# Mutating a minibinder against a WXG100 protein

The target is a WXG100 family type VII secretion target from Ilumatobacter sp.

Target sequence: MPMFGADIAALRRFARSLRHRKQEIDATRQRLAAVVESLPWTGDDHDRFVEEWRRVHSPALMSIVTEMSQASSQAAYHADRQEQASRRGS

Starting minibinder: MSEKEEIRELKKEIRKAAKQPRKIRKVLRKYRKAVEELEKKNPGSSSFLEEELEEAEDLLEGIIEKYKDILEDLLEAVEKLLEEAE

Predicted complex (target, then binder):
Amino acid sequence: MPMFGADIAALRRFARSLRHRKQEIDATRQRLAAVVESLPWTGDDHDRFVEEWRRVHSPALMSIVTEMSQASSQAAYHADRQEQASRRGS
Amino acid sequence: MSEKEEIRELKKEIRKAAKQPRKIRKVLRKYRKAVEELEKKNPGSSSFLEEELEEAEDLLEGIIEKYKDILEDLLEAVEKLLEEAE
Repeated sequence: MPMFGADIAALRRFARSLRHRKQEIDATRQRLAAVVESLPWTGDDHDRFVEEWRRVHSPALMSIVTEMSQASSQAAYHADRQEQASRRGS
Repeated sequence: MSEKEEIRELKKEIRKAAKQPRKIRKVLRKYRKAVEELEKKNPGSSSFLEEELEEAEDLLEGIIEKYKDILEDLLEAVEKLLEEAE
């Protein structure tokens, strides 16, 4: 079993695992949004909470999803670089 | 009351969301273990992966901290809503 093949597989598995975690966080954001956005709630306190969700919390969660996606893409990119290096070296 | 039940559902969803940090850390542990096993089999040949692991750990721990802060703020806001619905 070639050494670089095992390295590449480990890093690609890590990247896929991060992508799955990112998908779960985004699914969580969507479930939270569904409860918040489709409320039968009325009143000043609830309107203020919904506005804060829209302006602050939802964008913050989307930023987390983006950062996780970038971490996954970085790992996948480095696996591709490792694969290219192993082909050149032998 | 339908309003209070929706607030409790929101709180429940936030608590479910709080499980993700442990799951992300599990992914990191599995990767770290894989890197350590490869280094044992071929010492010195996995330094590139070790640097990638350190960068990933720093990045993901930062992400985890931000995520937990968001959920704590949300839970606090939801608790205030539930209190006021009383």

All structures and outcomes here were computed, not measured, and every verdict on binding rests on a predicted score for the interface.

## 1. L74F

The calculation favored L74F over the starting design, and this mutant became the current lead. In the binder's second helix, Leu74 had rested against target Phe49, Trp53 and His57. Phenylalanine kept these partners and also reached target Leu32. Its larger, flat side chain probably filled this aromatic-rich hollow more completely.

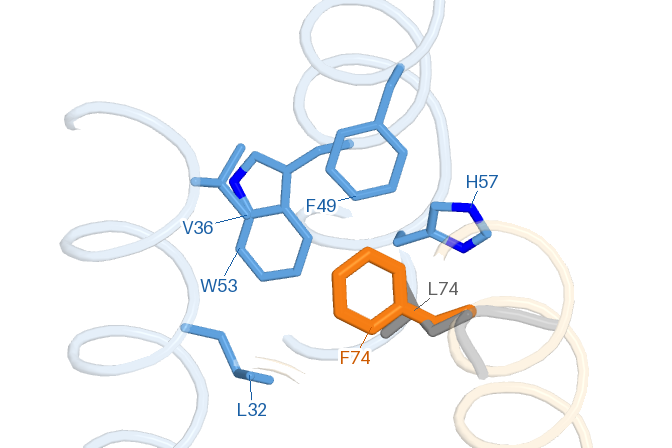
L74F beside target Leu32, Val36, Phe49, Trp53 and His57, with the old side chain in gray, the new one in orange and target residues in blue. Dashes in these pictures mark polar contacts in a single prediction; the text goes by what most predictions agree on, which may be fewer bonds.

## 2. E52F

E52F was level with the current lead by the score and was not kept. Glu52, in the binder's second helix, had touched target Leu11 and hydrogen-bonded to His78. The ring gave up that bond but spread across Leu11, Phe14, Gln74, Ala75 and His78. The added nonpolar contact may simply have offset the lost polar one.

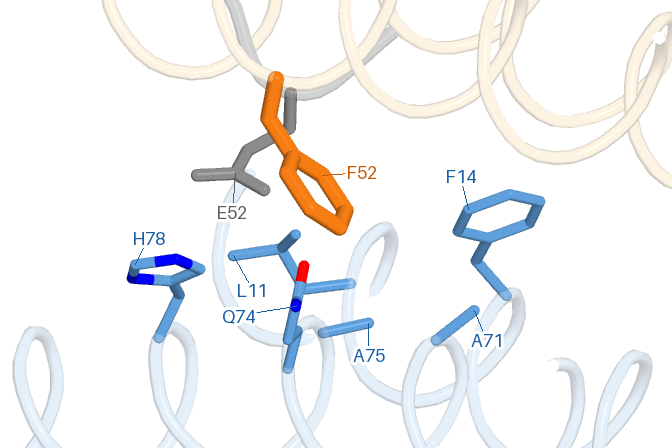
E52F with target Leu11, Phe14, Ala71, Gln74, Ala75 and His78.

## 3. Y31R+F74Y

Y31R+F74Y was strongly disfavored by the calculation. Arg31, in the binder's first helix, lay against target Leu11 and Phe14 as the tyrosine had, and binder Tyr74 retained the phenylalanine's partners, so the contacts alone did not explain the drop. Both mutations brought more polar groups to hydrophobic surfaces, where shedding water is costly, and either could have been responsible.

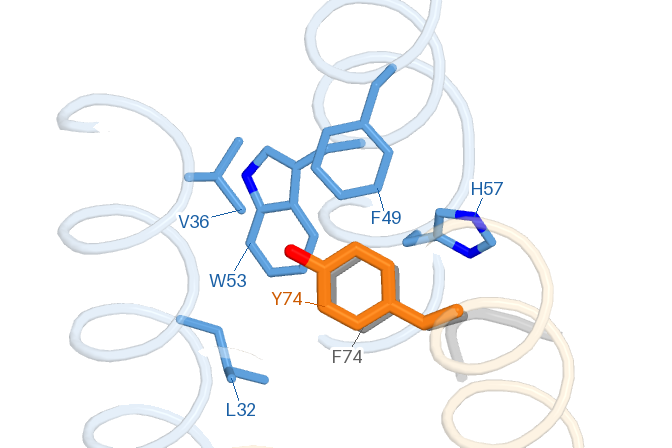
F74Y among target Leu32, Val36, Phe49, Trp53 and His57.

## 4. L28I+K66R

By the score, L28I+K66R was inferior to the current lead. Leu28 in the binder's first helix had leaned on target Phe14, whereas isoleucine, which branches closer to the backbone, found no steady partner. In the second helix, arginine preserved the lysine's salt bridge to target Glu67. The lost Phe14 contact was the likelier cause, although the mutations were not tested separately.

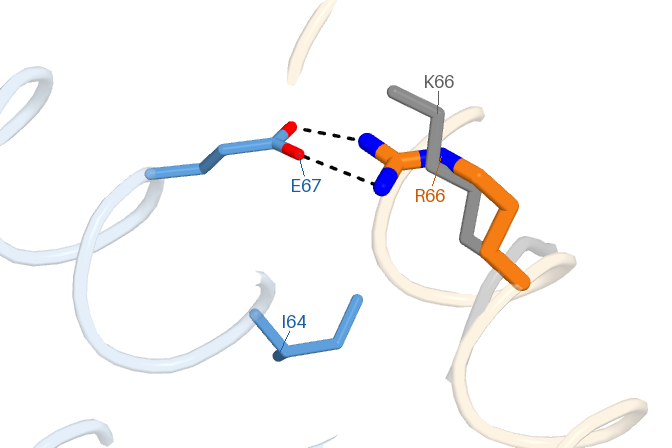
K66R near target Ile64 and Glu67.

## 5. D73S

The calculation was indifferent to D73S, and the current lead stood. Asp73 in the binder's second helix only grazed target His57, as did serine. A charge at this edge of the interface appeared to matter little.

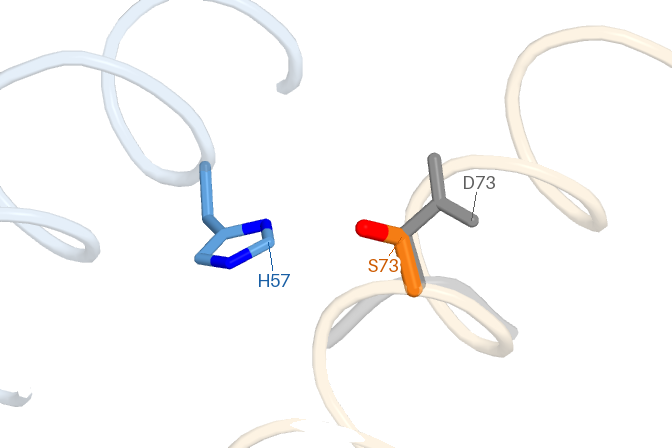
D73S beside target His57.

## 6. F74P

F74P proved far inferior by the score. Of target Leu32, Phe49, Trp53 and His57, which had surrounded the phenylalanine, proline touched only Trp53. The binder shifted, and distant contacts disappeared, including that of binder Leu59 with target Ala71. Proline is small and lacks the backbone hydrogen that a helix needs, so it probably both emptied the hollow and disturbed the second helix.

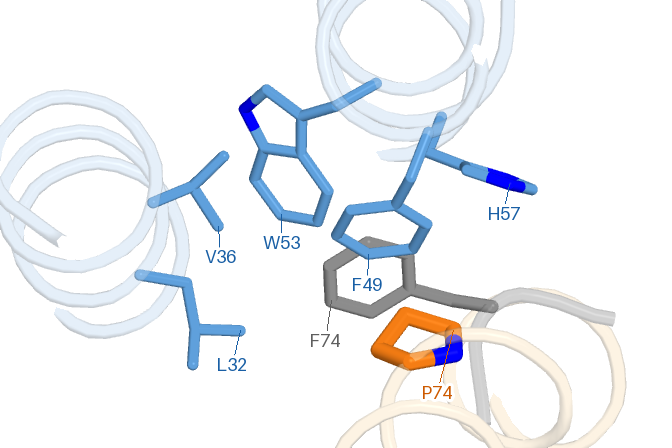
F74P with target Leu32, Val36, Phe49, Trp53 and His57.

## 7. Y31L

The calculation heavily disfavored Y31L. Binder Tyr31 had covered target Leu11 and Phe14, but the mutant adopted a different pose, with the leucine against Phe49, Trp53 and His57 in another part of the site. Hydrophobicity alone seemed insufficient at this position, and the breadth of the ring may have helped hold the first helix in register.

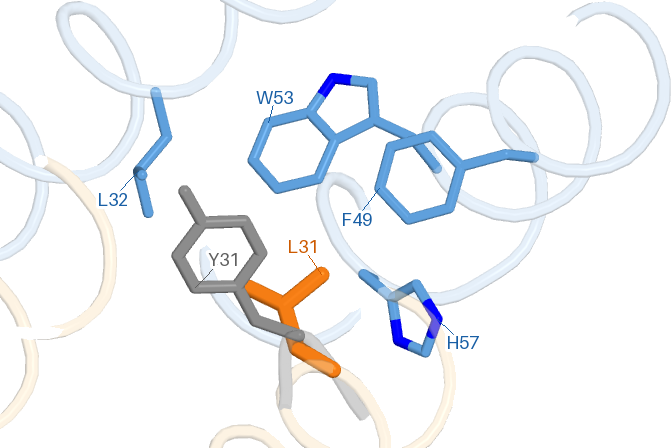
Y31L with target Leu32, Phe49, Trp53 and His57, the old binder laid onto the new pose.

## 8. E52S+L60V

E52S+L60V was neither favored nor disfavored, and it was set aside. Both mutations shortened side chains in the binder's second helix. Ser52 lost the hydrogen bond to target His78 and only brushed that residue and Leu11, while Val60 kept target Leu18 but no longer reached Phe14. Together with E52F, this suggested that the bond to His78 was dispensable.

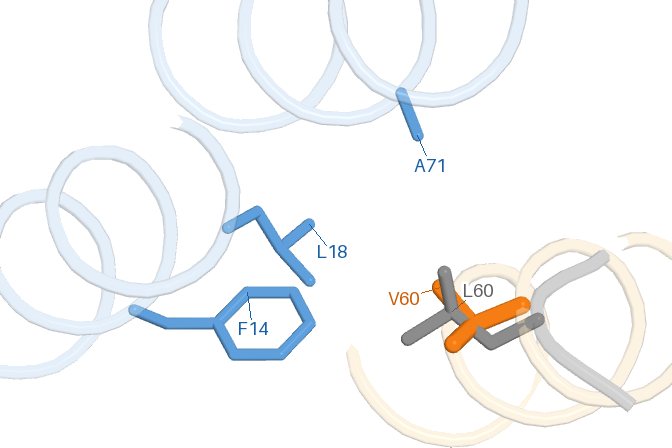
L60V near target Phe14, Leu18 and Ala71.

## 9. I24Y+L59S

The score placed I24Y+L59S far below the current lead. Ile24 in the binder's first helix had nestled against target Arg21 and Met68. Tyrosine left Met68, lying along Arg21 and Ile25 and hydrogen-bonding to target Glu24. In the second helix, Ser59 lost the leucine's contact with target Ala71. The new bond apparently could not repay the lost nonpolar packing, though each mutation's share was unresolved.

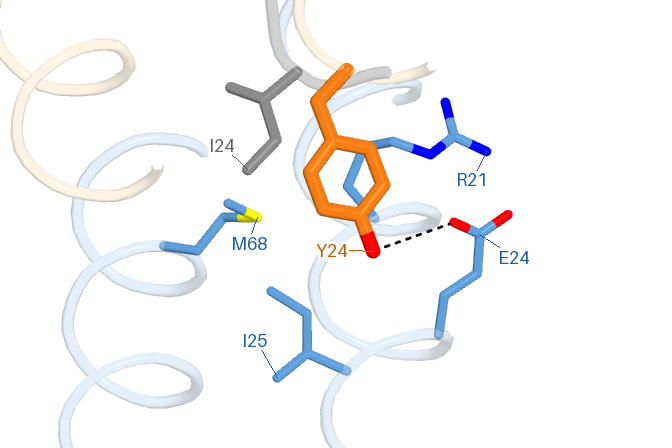
I24Y with target Arg21, Glu24, Ile25 and Met68.

## 10. E55T

E55T left the score essentially unchanged and was not adopted. Glu55 in the binder's second helix had hydrogen-bonded to target Gln74, which the shorter threonine scarcely reached. Surface hydrogen bonds compete with water, which may explain why this one was so easily spared.

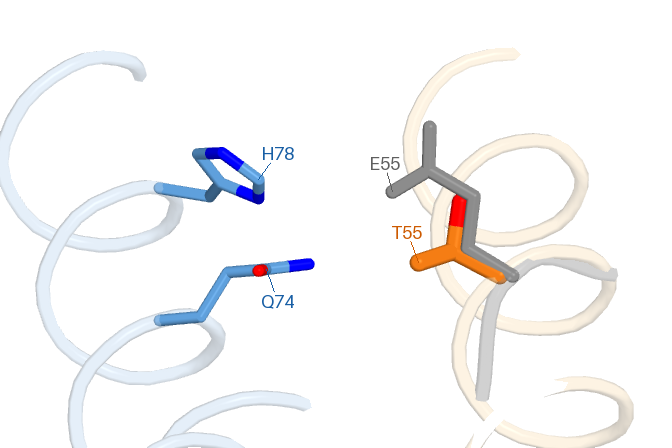
E55T near target Gln74 and His78.

## 11. L49R+A77V

L49R+A77V was sharply disfavored by the calculation. In the binder's second helix, Arg49 turned the leucine's contact with target Asp7 into a salt bridge, and Val77 met target Phe49 as the alanine had. Elsewhere, binder Leu10, Glu13 and Phe48 lost touch with target Phe49, Leu32 and Leu11, respectively. Either larger side chain might have unsettled the fit, and the new ion pair did not rescue it.

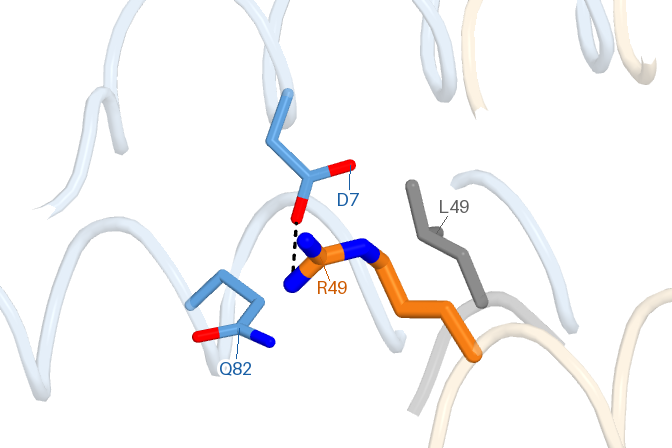
L49R near target Asp7 and Gln82, the old binder laid onto the new pose.

## 12. Q20R+L38I

The mutant Q20R+L38I was inferior by the score. Both sites lay in the binder's first helix. Gln20 had hydrogen-bonded to target Arg21 and touched Ile25. Arginine instead formed a salt bridge with target Glu24 and a hydrogen bond with Thr28, but came close to the positive Arg31. Binder Ile38 kept target Asp7 and added Ala6. Repulsion from Arg31 was a plausible cause, though L38I could not be excluded.

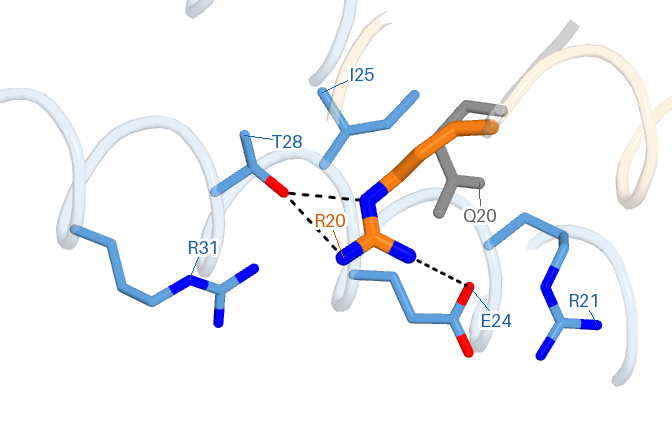
Q20R among target Arg21, Glu24, Ile25, Thr28 and Arg31.

## 13. A34K+L81S

For A34K+L81S, the calculation was strongly unfavorable. Position 34 in the binder's first helix hardly met target Ala10, whether as alanine or lysine. Leu81, late in the second helix, had fitted against target Asp45, His46 and Phe49, while serine touched only Trp41. Removing this hydrophobic bulk was the more probable cause, although it was not isolated.

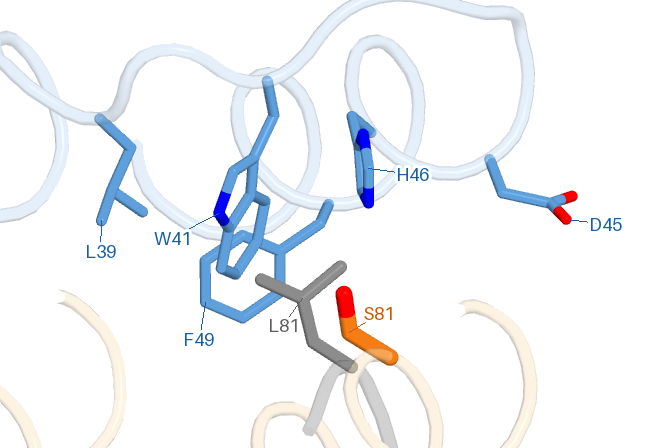
L81S with target Leu39, Trp41, Asp45, His46 and Phe49.

## 14. I24M+E55M

I24M+E55M scored on a par with the current lead, which was retained. The flexible binder Met24 preserved the isoleucine's contacts with target Arg21 and Met68 and added Ile25. Binder Met55 gave up the hydrogen bond to target Gln74 and merely skimmed it and His78. Unlike the earlier tyrosine, methionine at position 24 stayed against Met68, which may be why it was tolerated.

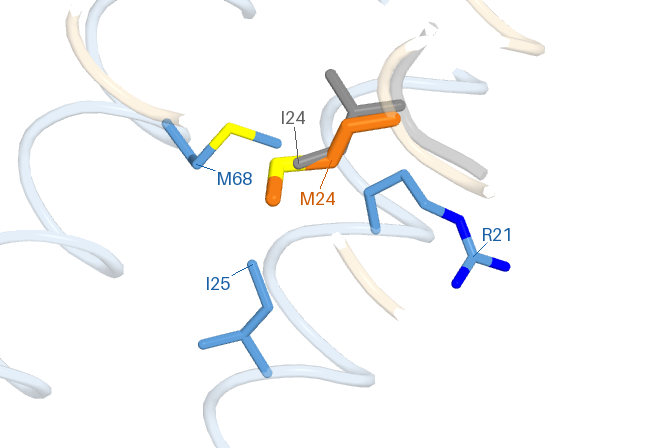
I24M beside target Arg21, Ile25 and Met68.

## 15. E3A+V27D

E3A+V27D was superior by the score and became the current lead, carrying L74F with it. Near the start of the binder's first helix, Glu3 had hydrogen-bonded to target His46, whereas alanine settled against the loop residues Pro40 and Trp41. Further along, Val27 had touched target Phe14, Ser17 and Arg21. Aspartate kept Phe14 and formed a salt bridge with Arg21, and binder Lys23 no longer held its positive charge close to that arginine's. Better charge pairing and a closer fit to the loop may both have helped, but neither mutation was tested alone.

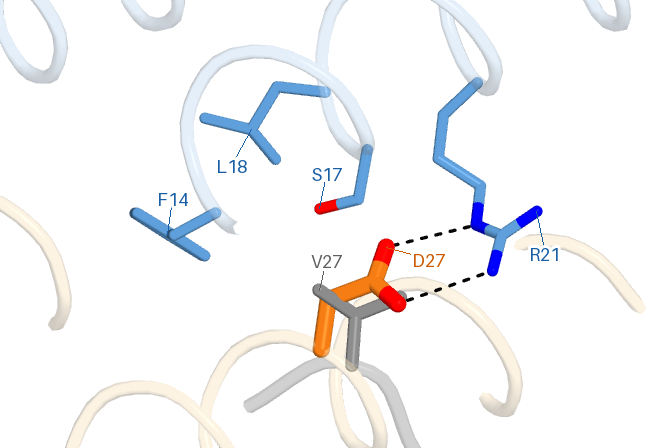
V27D with target Phe14, Ser17, Leu18 and Arg21.

## 16. E13Y+L49I

The calculation disfavored E13Y+L49I by a wide margin. Glu13 in the binder's first helix had formed a salt bridge with target Arg31 and touched Leu32. Tyrosine lay against Arg31 and Val35 but offered no countercharge. Binder Leu49, which now contacted target Gln82, became an isoleucine with no stable partner. Either loss could have accounted for the result.

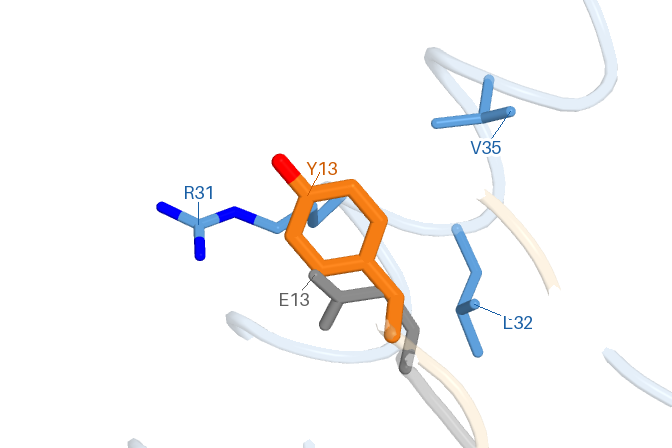
E13Y near target Arg31, Leu32 and Val35.

## 17. E84K

With E84K the score hardly moved, and the mutation was not carried forward. Glu84, at the end of the binder's second helix, had sat close to the like-charged target Asp45. Lysine removed that repulsion and stayed in contact, but formed no salt bridge. Water probably screened the charges at this helix end.

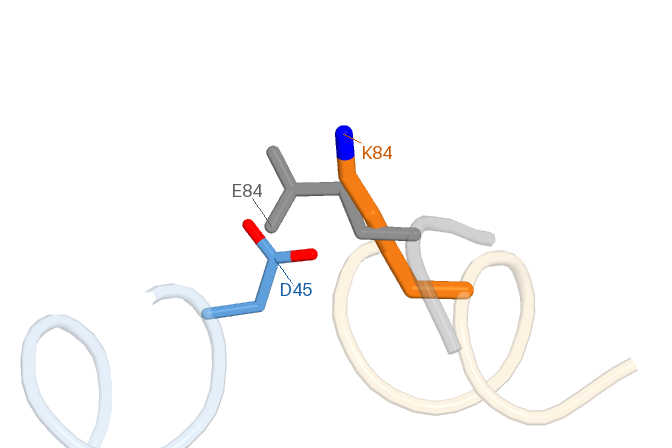
E84K beside target Asp45.

## The final design

The best design overall combined E3A+V27D+L74F. It was far superior to the starting design by the score, and its interface was predicted with confidence.

Final sequence: MSAKEEIRELKKEIRKAAKQPRKIRKDLRKYRKAVEELEKKNPGSSSFLEEELEEAEDLLEGIIEKYKDILEDFLEAVEKLLEEAE

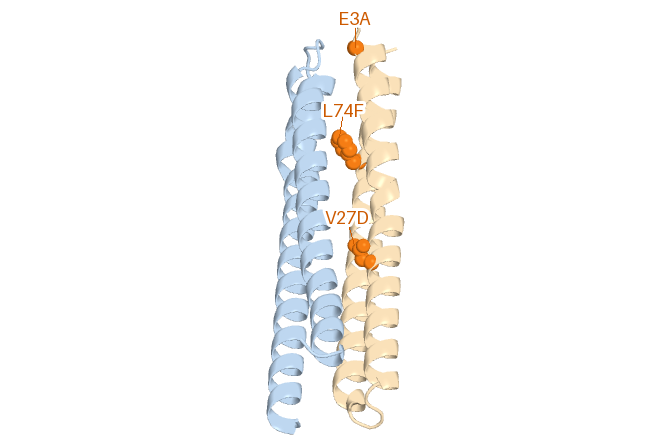
The final complex, with the target in pale blue, the binder in pale orange and side chains that differ from the start as orange spheres.

## What the target asks of a binder

The predictions favored two intact helices with well-fitted hydrophobic side chains along the target. The clearest preferences were for phenylalanine at binder position 74, against target Leu32, Phe49, Trp53 and His57, and for tyrosine at position 31, over target Leu11 and Phe14. Paired mutations suggested, less firmly, keeping binder Leu28, Leu49, Leu59 and Leu81, and isoleucine or methionine at position 24 to meet target Met68. Binder Leu10, Ile63, Tyr67 and Ile70 extended the modelled hydrophobic contact but were never varied.

Among the charges, the predictions favored acidic binder residues opposite the target's arginines, Glu13 at Arg31 and Asp27 at Arg21, along with a small Ala3 beside the Pro40 and Trp41 loop. All of this evidence came from double mutants. Binder positions 52, 55, 73 and 84 tolerated the changes tried but gained nothing from them.

The calculation argued against proline at binder position 74 and leucine at 31. More tentatively, it argued against adding polar groups at those positions, shrinking Leu59 or Leu81 to serine, and placing an arginine near target Arg31. A new salt bridge or hydrogen bond did not by itself ensure better predicted binding, and it tended to disappoint when hydrophobic contacts were lost along with it.